Substitutions in a nanobody against an Acidianus HEPN domain protein

The site on this HEPN domain-containing protein from Acidianus poses a mixed chemical problem. Its helices expose nonpolar and aromatic side chains, while acidic residues lie among them and in an adjoining loop. A nanobody must cover the nonpolar surface without stranding charged or polar groups away from water. All structures and outcomes described here come from a model's predictions, and none from experiment.

Target sequence: MMLIRTSAEIYLEEADEFLNKGDLVDACEKYYKAARESIILLAYKYNIHGDNIEDIVTKLAEILGDNIISYWAGASLLYTARKELDAELIKMYRQDVVELVNLANEKFNS

Starting nanobody: QVQLQESGGGLVQPGGSLRLSCAASGTDFDAIGMGWYRQAPGKERELVASITSYYTKRYAESVEGRFTISRDNVKNTLYLQMNSLKPEDTAMYYCRDVLRNSWGQGTQVTVSS

The predicted pose of the binder on its target:
């Protein structure tokens, strides 16, 4: 079995680089990109289709559990409020993005 | 615009409990993210807890297991249940609507024997 770094993992690393430099808006945008990519990879794996990403998340939650909705909510906050966030709040919601990225990586490589 | 009003602060002995409330008023309350911050004298304001519109709750390490954030969207109220209070928890506590960057005026919590 070959293990491949996902695009979501790459975006997460880029987001962390921005956060470490204090580029908070850019970090939030990349965290959101990592989360979106994770949802897309999971949707592909499970053959899920939807009108928008929130619809896809809802359907994925039926298969993978309601935690995915909570993780997506944290990622969505990072994007929606990116101009207003401080580093402490970003670090807290980064964990939701990490959960999505890890889940996608686990399922993509299984 | 959202206006935020904290209440429930006071003087309490170590080990005691308090419940803070943050009432939101103004136009439509649509708080995708709300938080509690605190500021002790001579220190920078720090994040204590946050909650999303989907009820995802996150806590600073210093309060994990002792504090519980919650929200009531019918009453437009944010809560912070503080248990096992320590002198180190003494601070002015502020609620925040993250998206709107709106802050309340604060409520003082003093933990002293």
């Amino acid at each position: 079995m070959m293990l491949i770094r996902t695009s979501a993992e790459i975006y997460l690393e880029e987001a962390d680089e921005f956060l470490n430099k204090g580029d908070l808006v850019d970090a939030c945008e990349k965290y959101y990109k990592a989360a979106r990519e994770s949802i897309i990879l999971l949707a592909y794996k499970y053959n899920i289709h939807g009108d928008n990403i929130e619809d896809i998340v809802t359907k994925l939650a039926e298969i993978l559990g309601d935690n995915i909705i909570s993780y997506w909510a944290g990622a969505s906050l990072l994007y929606t409020a990116r101009k207003e966030l401080d580093a402490e709040l970003i670090k807290m919601y980064r964990q939701d993005v990490v959960e999505l990225v890890n889940l996608a990586n686990e399922k993509f490589n299984s | 615009q959202v206006q935020l009003q904290e209440s429930g602060g006071g003087l309490v002995q170590p080990g005691g409990s308090l419940r803070l409330s943050c009432a939101a008023s103004g136009t439509d309350f649509d708080a995708i993210g709300m938080g509690w911050y605190r500021q002790a004298p001579g220190k920078e304001r720090e994040l204590v807890a946050s909650i999303t519109s989907y009820y995802t709750k996150r806590y600073a390490e210093s309060v994990e297991g002792r504090f519980t954030i919650s929200r009531d969207n019918v009453k437009n109220t944010l809560y912070l249940q503080m248990n096992s209070l320590k002198p180190e928890d003494t601070a002015m506590y502020y609620c925040r609507d993250v998206l709107r960057n709106s802050w309340g005026q604060g409520t003082q919590v003093t933990v002293s024997s």

Residues are numbered sequentially along each chain, without an antibody numbering scheme. Every substitution is in the nanobody, and each mutant is compared with its parent, the best design so far.

1. S50Q with N101T is predicted to impair binding. In the parent, S50 in CDR2 hydrogen-bonds to target Y93, and N101 in CDR3 to target E84. Glutamine may be too long for the first site, and threonine may fall short at the second. The mutant cannot be placed reliably on the target, so its contacts offer no way to choose between these explanations.

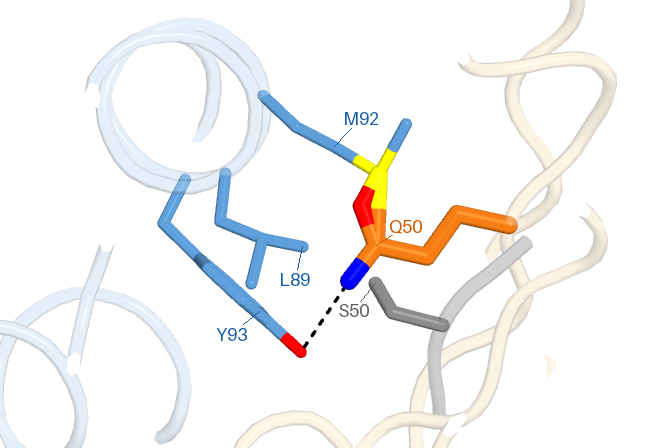
S50Q near target L89, M92 and Y93, with the old side chain gray, the new one orange and target residues blue. Each close-up shows one of several predicted models, with close polar atoms joined by dashes; some don't hold up in repeat predictions, and the text doesn't count them.

2. With G33Y and S50D, predicted affinity is lower. G33 in CDR1 only grazes target L77, and tyrosine would need much more room. Aspartate puts a charge where serine meets the target Y93 ring. Either could be costly, but the modelled complex is too uncertain to show which.

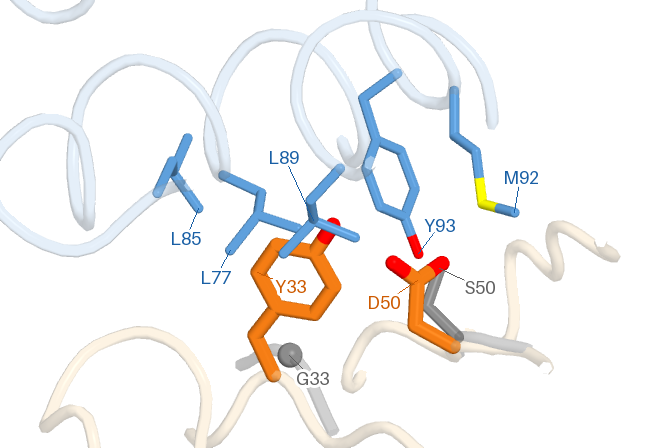
G33Y and S50D laid onto the parent's pose, near target L77, L89 and Y93.

3. T56H in CDR2 leaves predicted binding about the same. Threonine hydrogen-bonds to the backbone of target S70, whereas histidine lies against target S70, Y93 and D96 and hydrogen-bonds to D96. The new contacts apparently just compensate for the old one, and the starting design remains the parent.

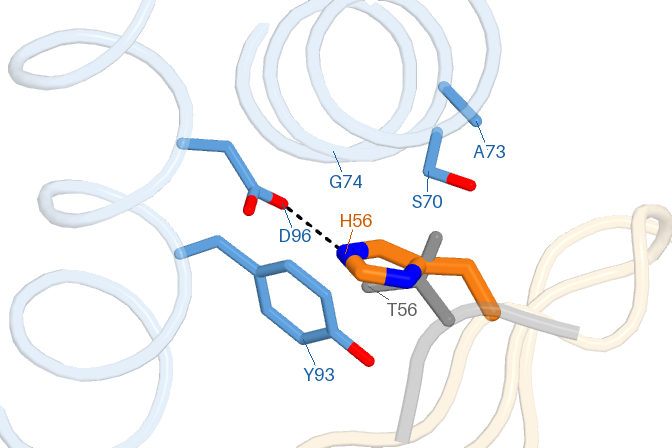
T56H with target S70, Y93 and D96.

4. The pair S50M and R58V is predicted to weaken binding. Methionine cannot reproduce the serine hydroxyl's bond to target Y93, and valine cannot form the salt bridge that R58 in CDR2 makes with target D96. The mutant has no dependable binding geometry, and either loss could be responsible.

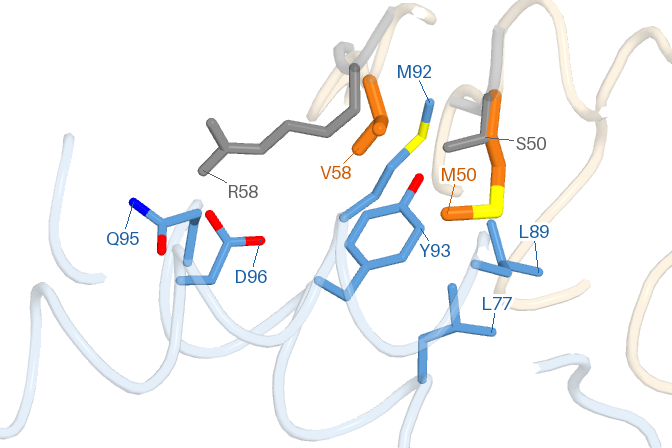
S50M and R58V laid onto the parent's pose, near target M92, Y93 and D96.

5. When T52A accompanies T56H, the modelled interaction gets much stronger. In CDR2, A52 keeps threonine's contact with target Y93, and the backbones of A52 and S50 now hydrogen-bond to that tyrosine. H56 bonds to both target D96 and the target S70 backbone, although nanobody Y54 leaves target A73. Since T56H alone is neutral, T52A makes the difference in this background, probably because a smaller side chain lets the loop settle closer to Y93. Whether it needs histidine alongside is untested. This mutant becomes the parent.

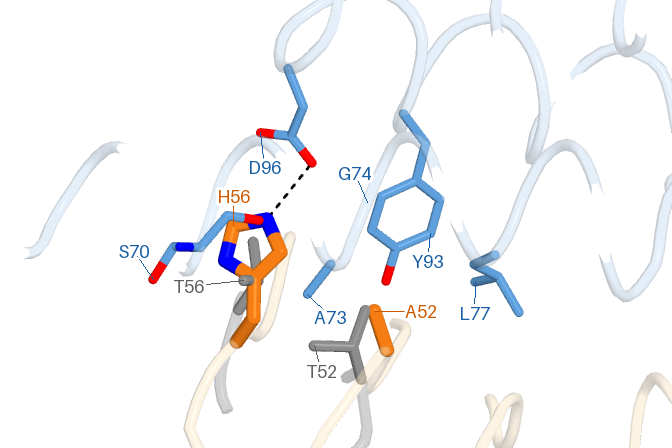
T52A and T56H with target S70, L77, Y93 and D96.

6. S53G is predicted to improve binding. This CDR2 serine only brushes target A73, and glycine makes no lasting contact, but neighboring A52 now reaches A73. Glycine's backbone freedom may let the loop fit the helix more closely. The substitution is carried forward.

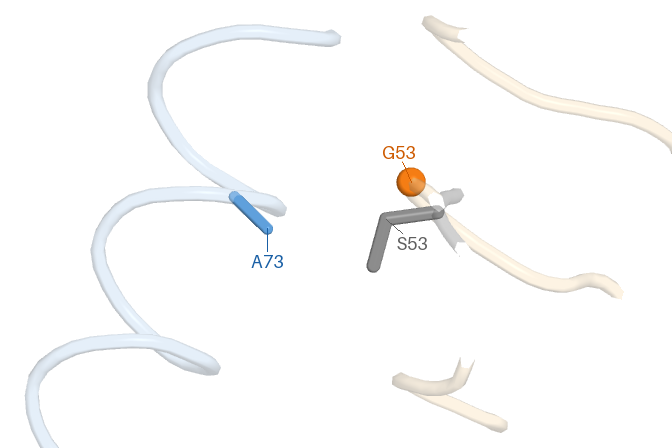
S53G beside target A73.

7. Predicted affinity is much lower for I32H with R96K. In the parent, I32 in CDR1 rests against target L77 and T80, while R96 in CDR3 forms a salt bridge with target D86 and a hydrogen bond to the target E84 backbone. Histidine is more polar than isoleucine, and lysine keeps the charge but lacks arginine's broad hydrogen-bonding group. With no trustworthy model of the complex, the two effects cannot be separated.

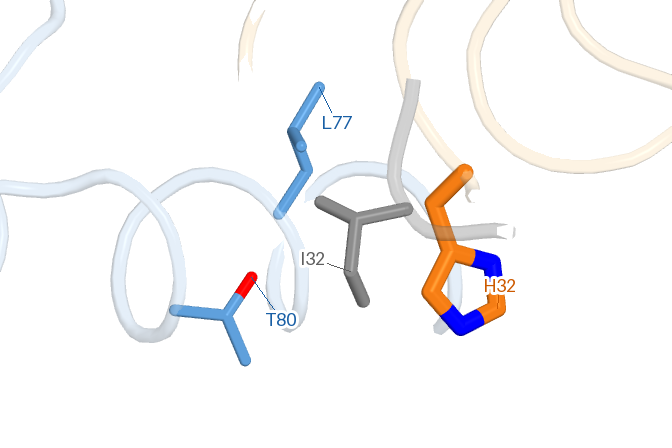
I32H with target L77 and T80.

8. The combination of I32E, L99V and N101D is computed to be unfavorable. E32 gives up target L77 but hydrogen-bonds to target T80. In CDR3, V99 keeps leucine's contact with T80 and loses target A81. D101 replaces the hydrogen bond to target E84 with a negative charge beside that same acid. Repulsion is a plausible cause, though N101D is not tested alone.

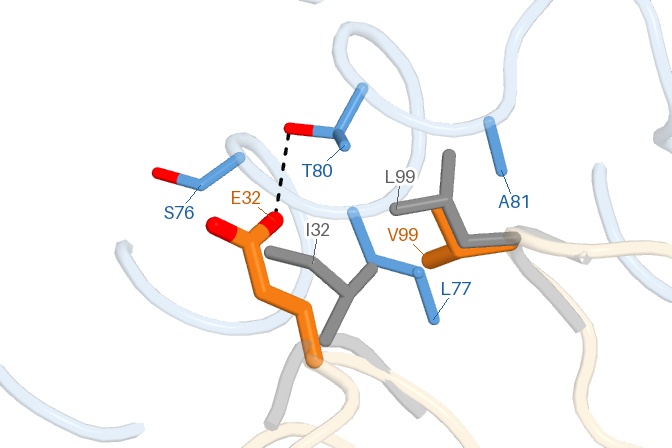
I32E and L99V with target L77, T80 and A81.

9. R96N is predicted to weaken binding. The shorter, neutral asparagine loses both the salt bridge to target D86 and the bond to the target E84 backbone, and nanobody N101 also loses its hydrogen bond to E84. This single substitution suggests that arginine anchors CDR3 to the acidic loop.

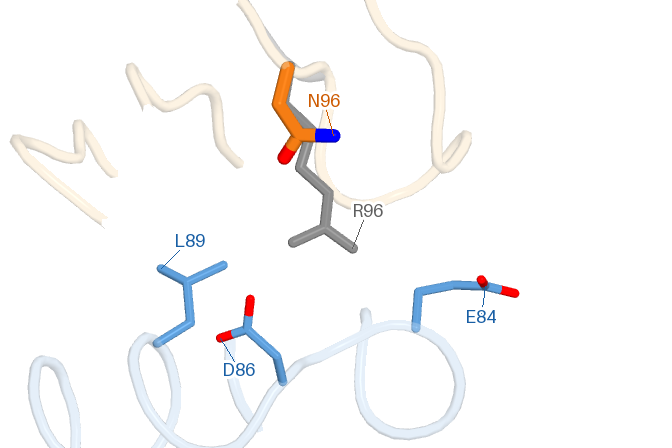
R96N with target E84, D86 and L89.

10. D30S makes little difference to predicted affinity. Neither residue at this CDR1 position holds a contact with the target. Nearby I32 gains a contact with target S76 without evident benefit, and the parent is retained.

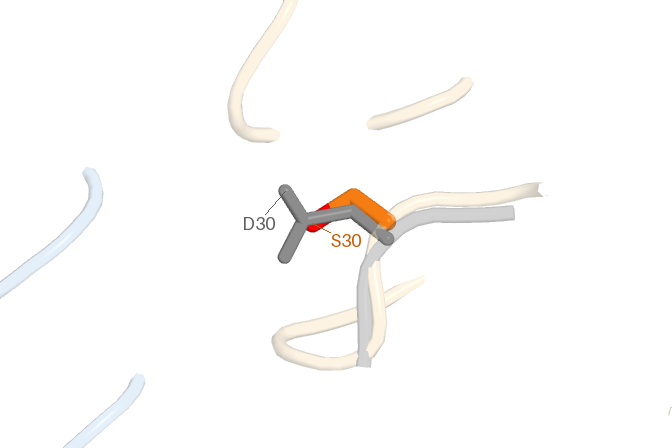
D30S, with no target residue close enough to be drawn.

11. With D30S and Y54F together, the modelled interaction is essentially unchanged. Neither position engages the target steadily before or after, and I32 again touches target S76. The tyrosine hydroxyl at CDR2 position 54 appears dispensable, but neither substitution is kept.

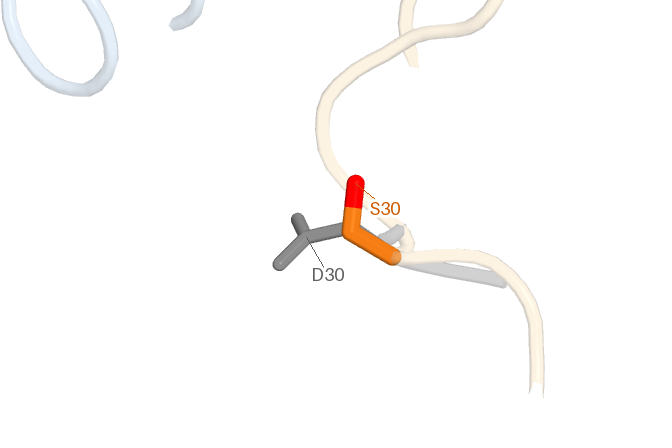
D30S in the double mutant, with no target residue close enough to be drawn.

12. Predicted affinity is higher with I32E, Y54F and Y55D. F54 gains a nonpolar contact with target I69, while E32 leaves target T80 and only skims L77. Position 55 in CDR2 stays clear of the target with either residue. Elsewhere, A52 loses target A73 and its backbone bond to target Y93, and L99 loses T80. These contacts do not readily explain the gain, and no single substitution can be credited. All three enter the parent.

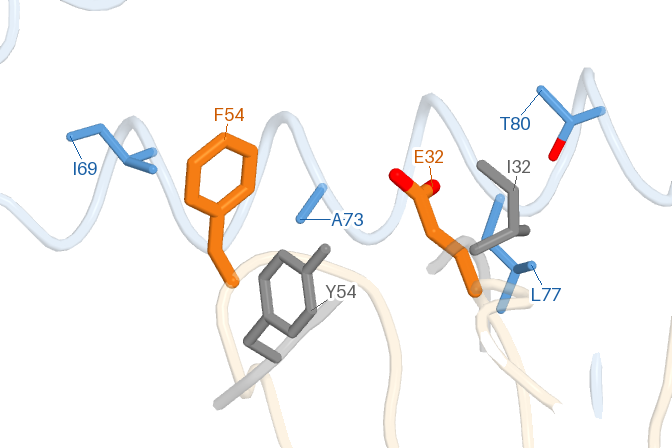
I32E and Y54F with target I69, A73, L77 and T80.

13. V98M with L99Y, both in CDR3, is predicted to impair binding severely. Methionine retains valine's contact with target L89, while tyrosine meets target T80 instead of A81. The contacts change too little to account for the loss, though the larger side chains may crowd this part of the interface.

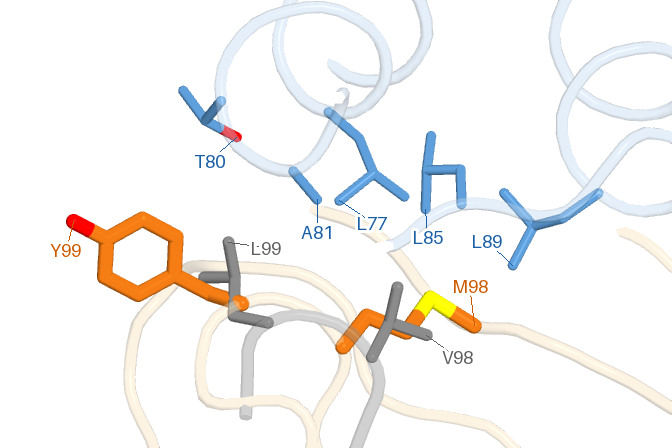
V98M and L99Y with target T80, A81 and L89.

14. K57T with L99V is computed to be roughly neutral. Position 57 in CDR2 has no persistent contact in either form, and V99 trades target A81 for T80. The tyrosine mutant makes the same trade, so that shift alone is unlikely to explain its result. A compact aliphatic residue seems acceptable here, and the parent stands.

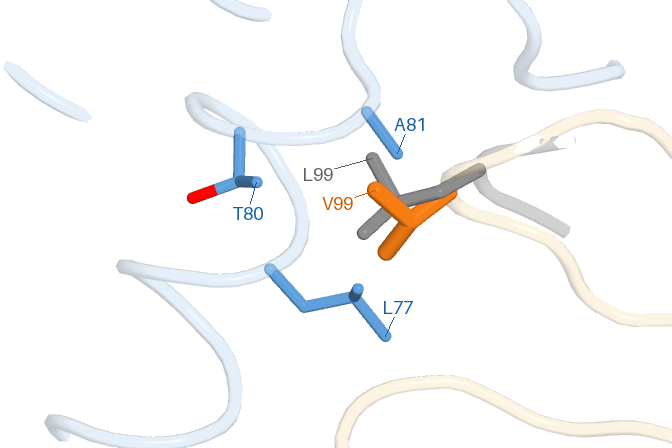
L99V with target L77, T80 and A81.

15. The modelled interaction gets much weaker with H56Y and R96H. The parent's H56 fits among target S70, Y93 and D96, where tyrosine may be too long to preserve the bond to D96. Histidine at 96 is shorter than arginine and usually uncharged, making it a poor partner for target D86. This agrees with R96N, but the mutant's placement is uncertain and both substitutions may contribute.

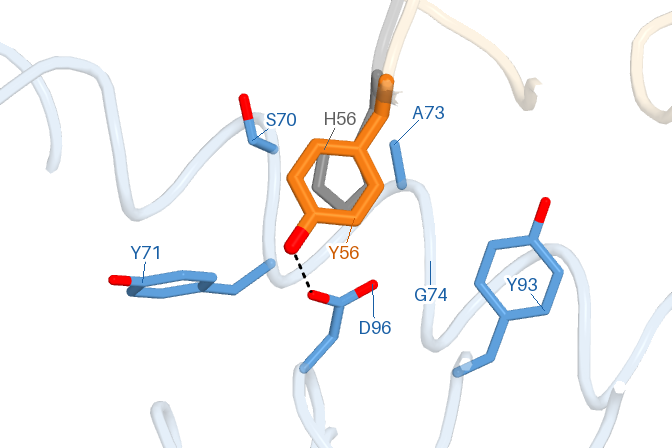
H56Y with target S70, Y93 and D96.

16. F54W with R58K leaves predicted affinity about level. Tryptophan keeps target I69 and adds A73, which H56 now also touches. Lysine preserves the salt bridge to target D96 and the contacts with target M92 and Y93, exchanging arginine's hydrogen bond to target Q95 for one to the M92 backbone. Retaining the charge probably makes this tolerable, but the parent is not displaced.

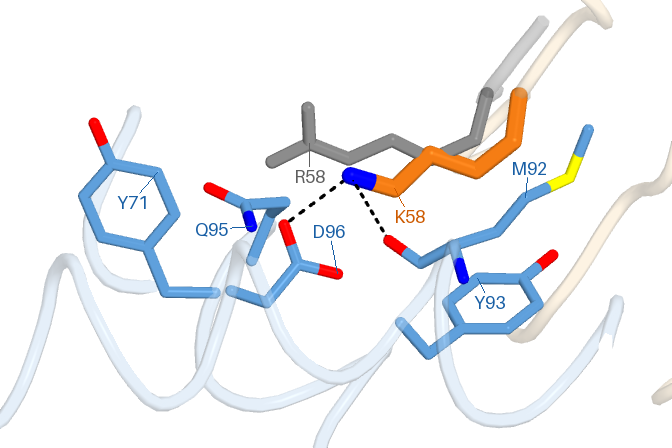
R58K with target M92, Y93, Q95 and D96.

17. E32W with R58L is computed to be strongly unfavorable. Tryptophan loses even glutamate's slight contact with target L77. Leucine still lies against target M92 and Y93, but the bond to target Q95 and the salt bridge to target D96 disappear. Set beside the lysine and valine mutants, this suggests that position 58 needs a positive charge, although a cost from E32W cannot be excluded.

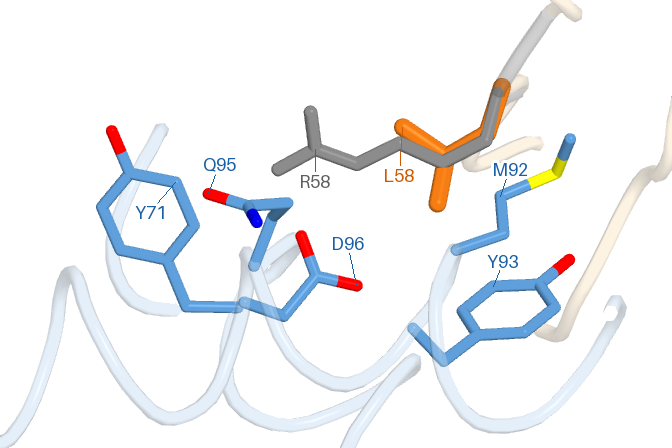
R58L with target M92, Y93, Q95 and D96.

The best design is mutant 12, which carries I32E, T52A, S53G, Y54F, Y55D and T56H. Its predicted binding is much stronger than that of the starting nanobody, and its interface is modelled with confidence.

Final nanobody: QVQLQESGGGLVQPGGSLRLSCAASGTDFDAEGMGWYRQAPGKERELVASIAGFDHKRYAESVEGRFTISRDNVKNTLYLQMNSLKPEDTAMYYCRDVLRNSWGQGTQVTVSS

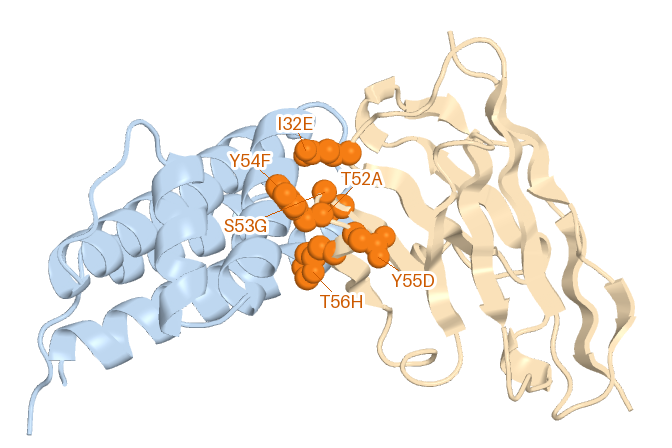
The final complex, with the target pale blue, the nanobody pale orange and side chains that differ from the start as orange spheres.

The predictions favor small CDR2 residues around target Y93: serine at 50 for its hydrogen bond, alanine at 52 and glycine at 53. Beside them, H56 bonds to target D96 and an aromatic residue at 54 covers target I69. Positive charges meet the target's acids, with arginine or lysine at 58 for D96 and arginine at 96 for D86. V98 and leucine or valine at 99 supply compact nonpolar contacts. Framework Y37 bonds to target D86, and framework L47 touches target E88, L89 and M92, although neither is varied here.

The predictions most directly disfavor losing R96. Evidence from combined substitutions also argues against an uncharged residue at 58, a larger or charged one at 50, added bulk at 98 and 99, and an acid at 101 beside target E84.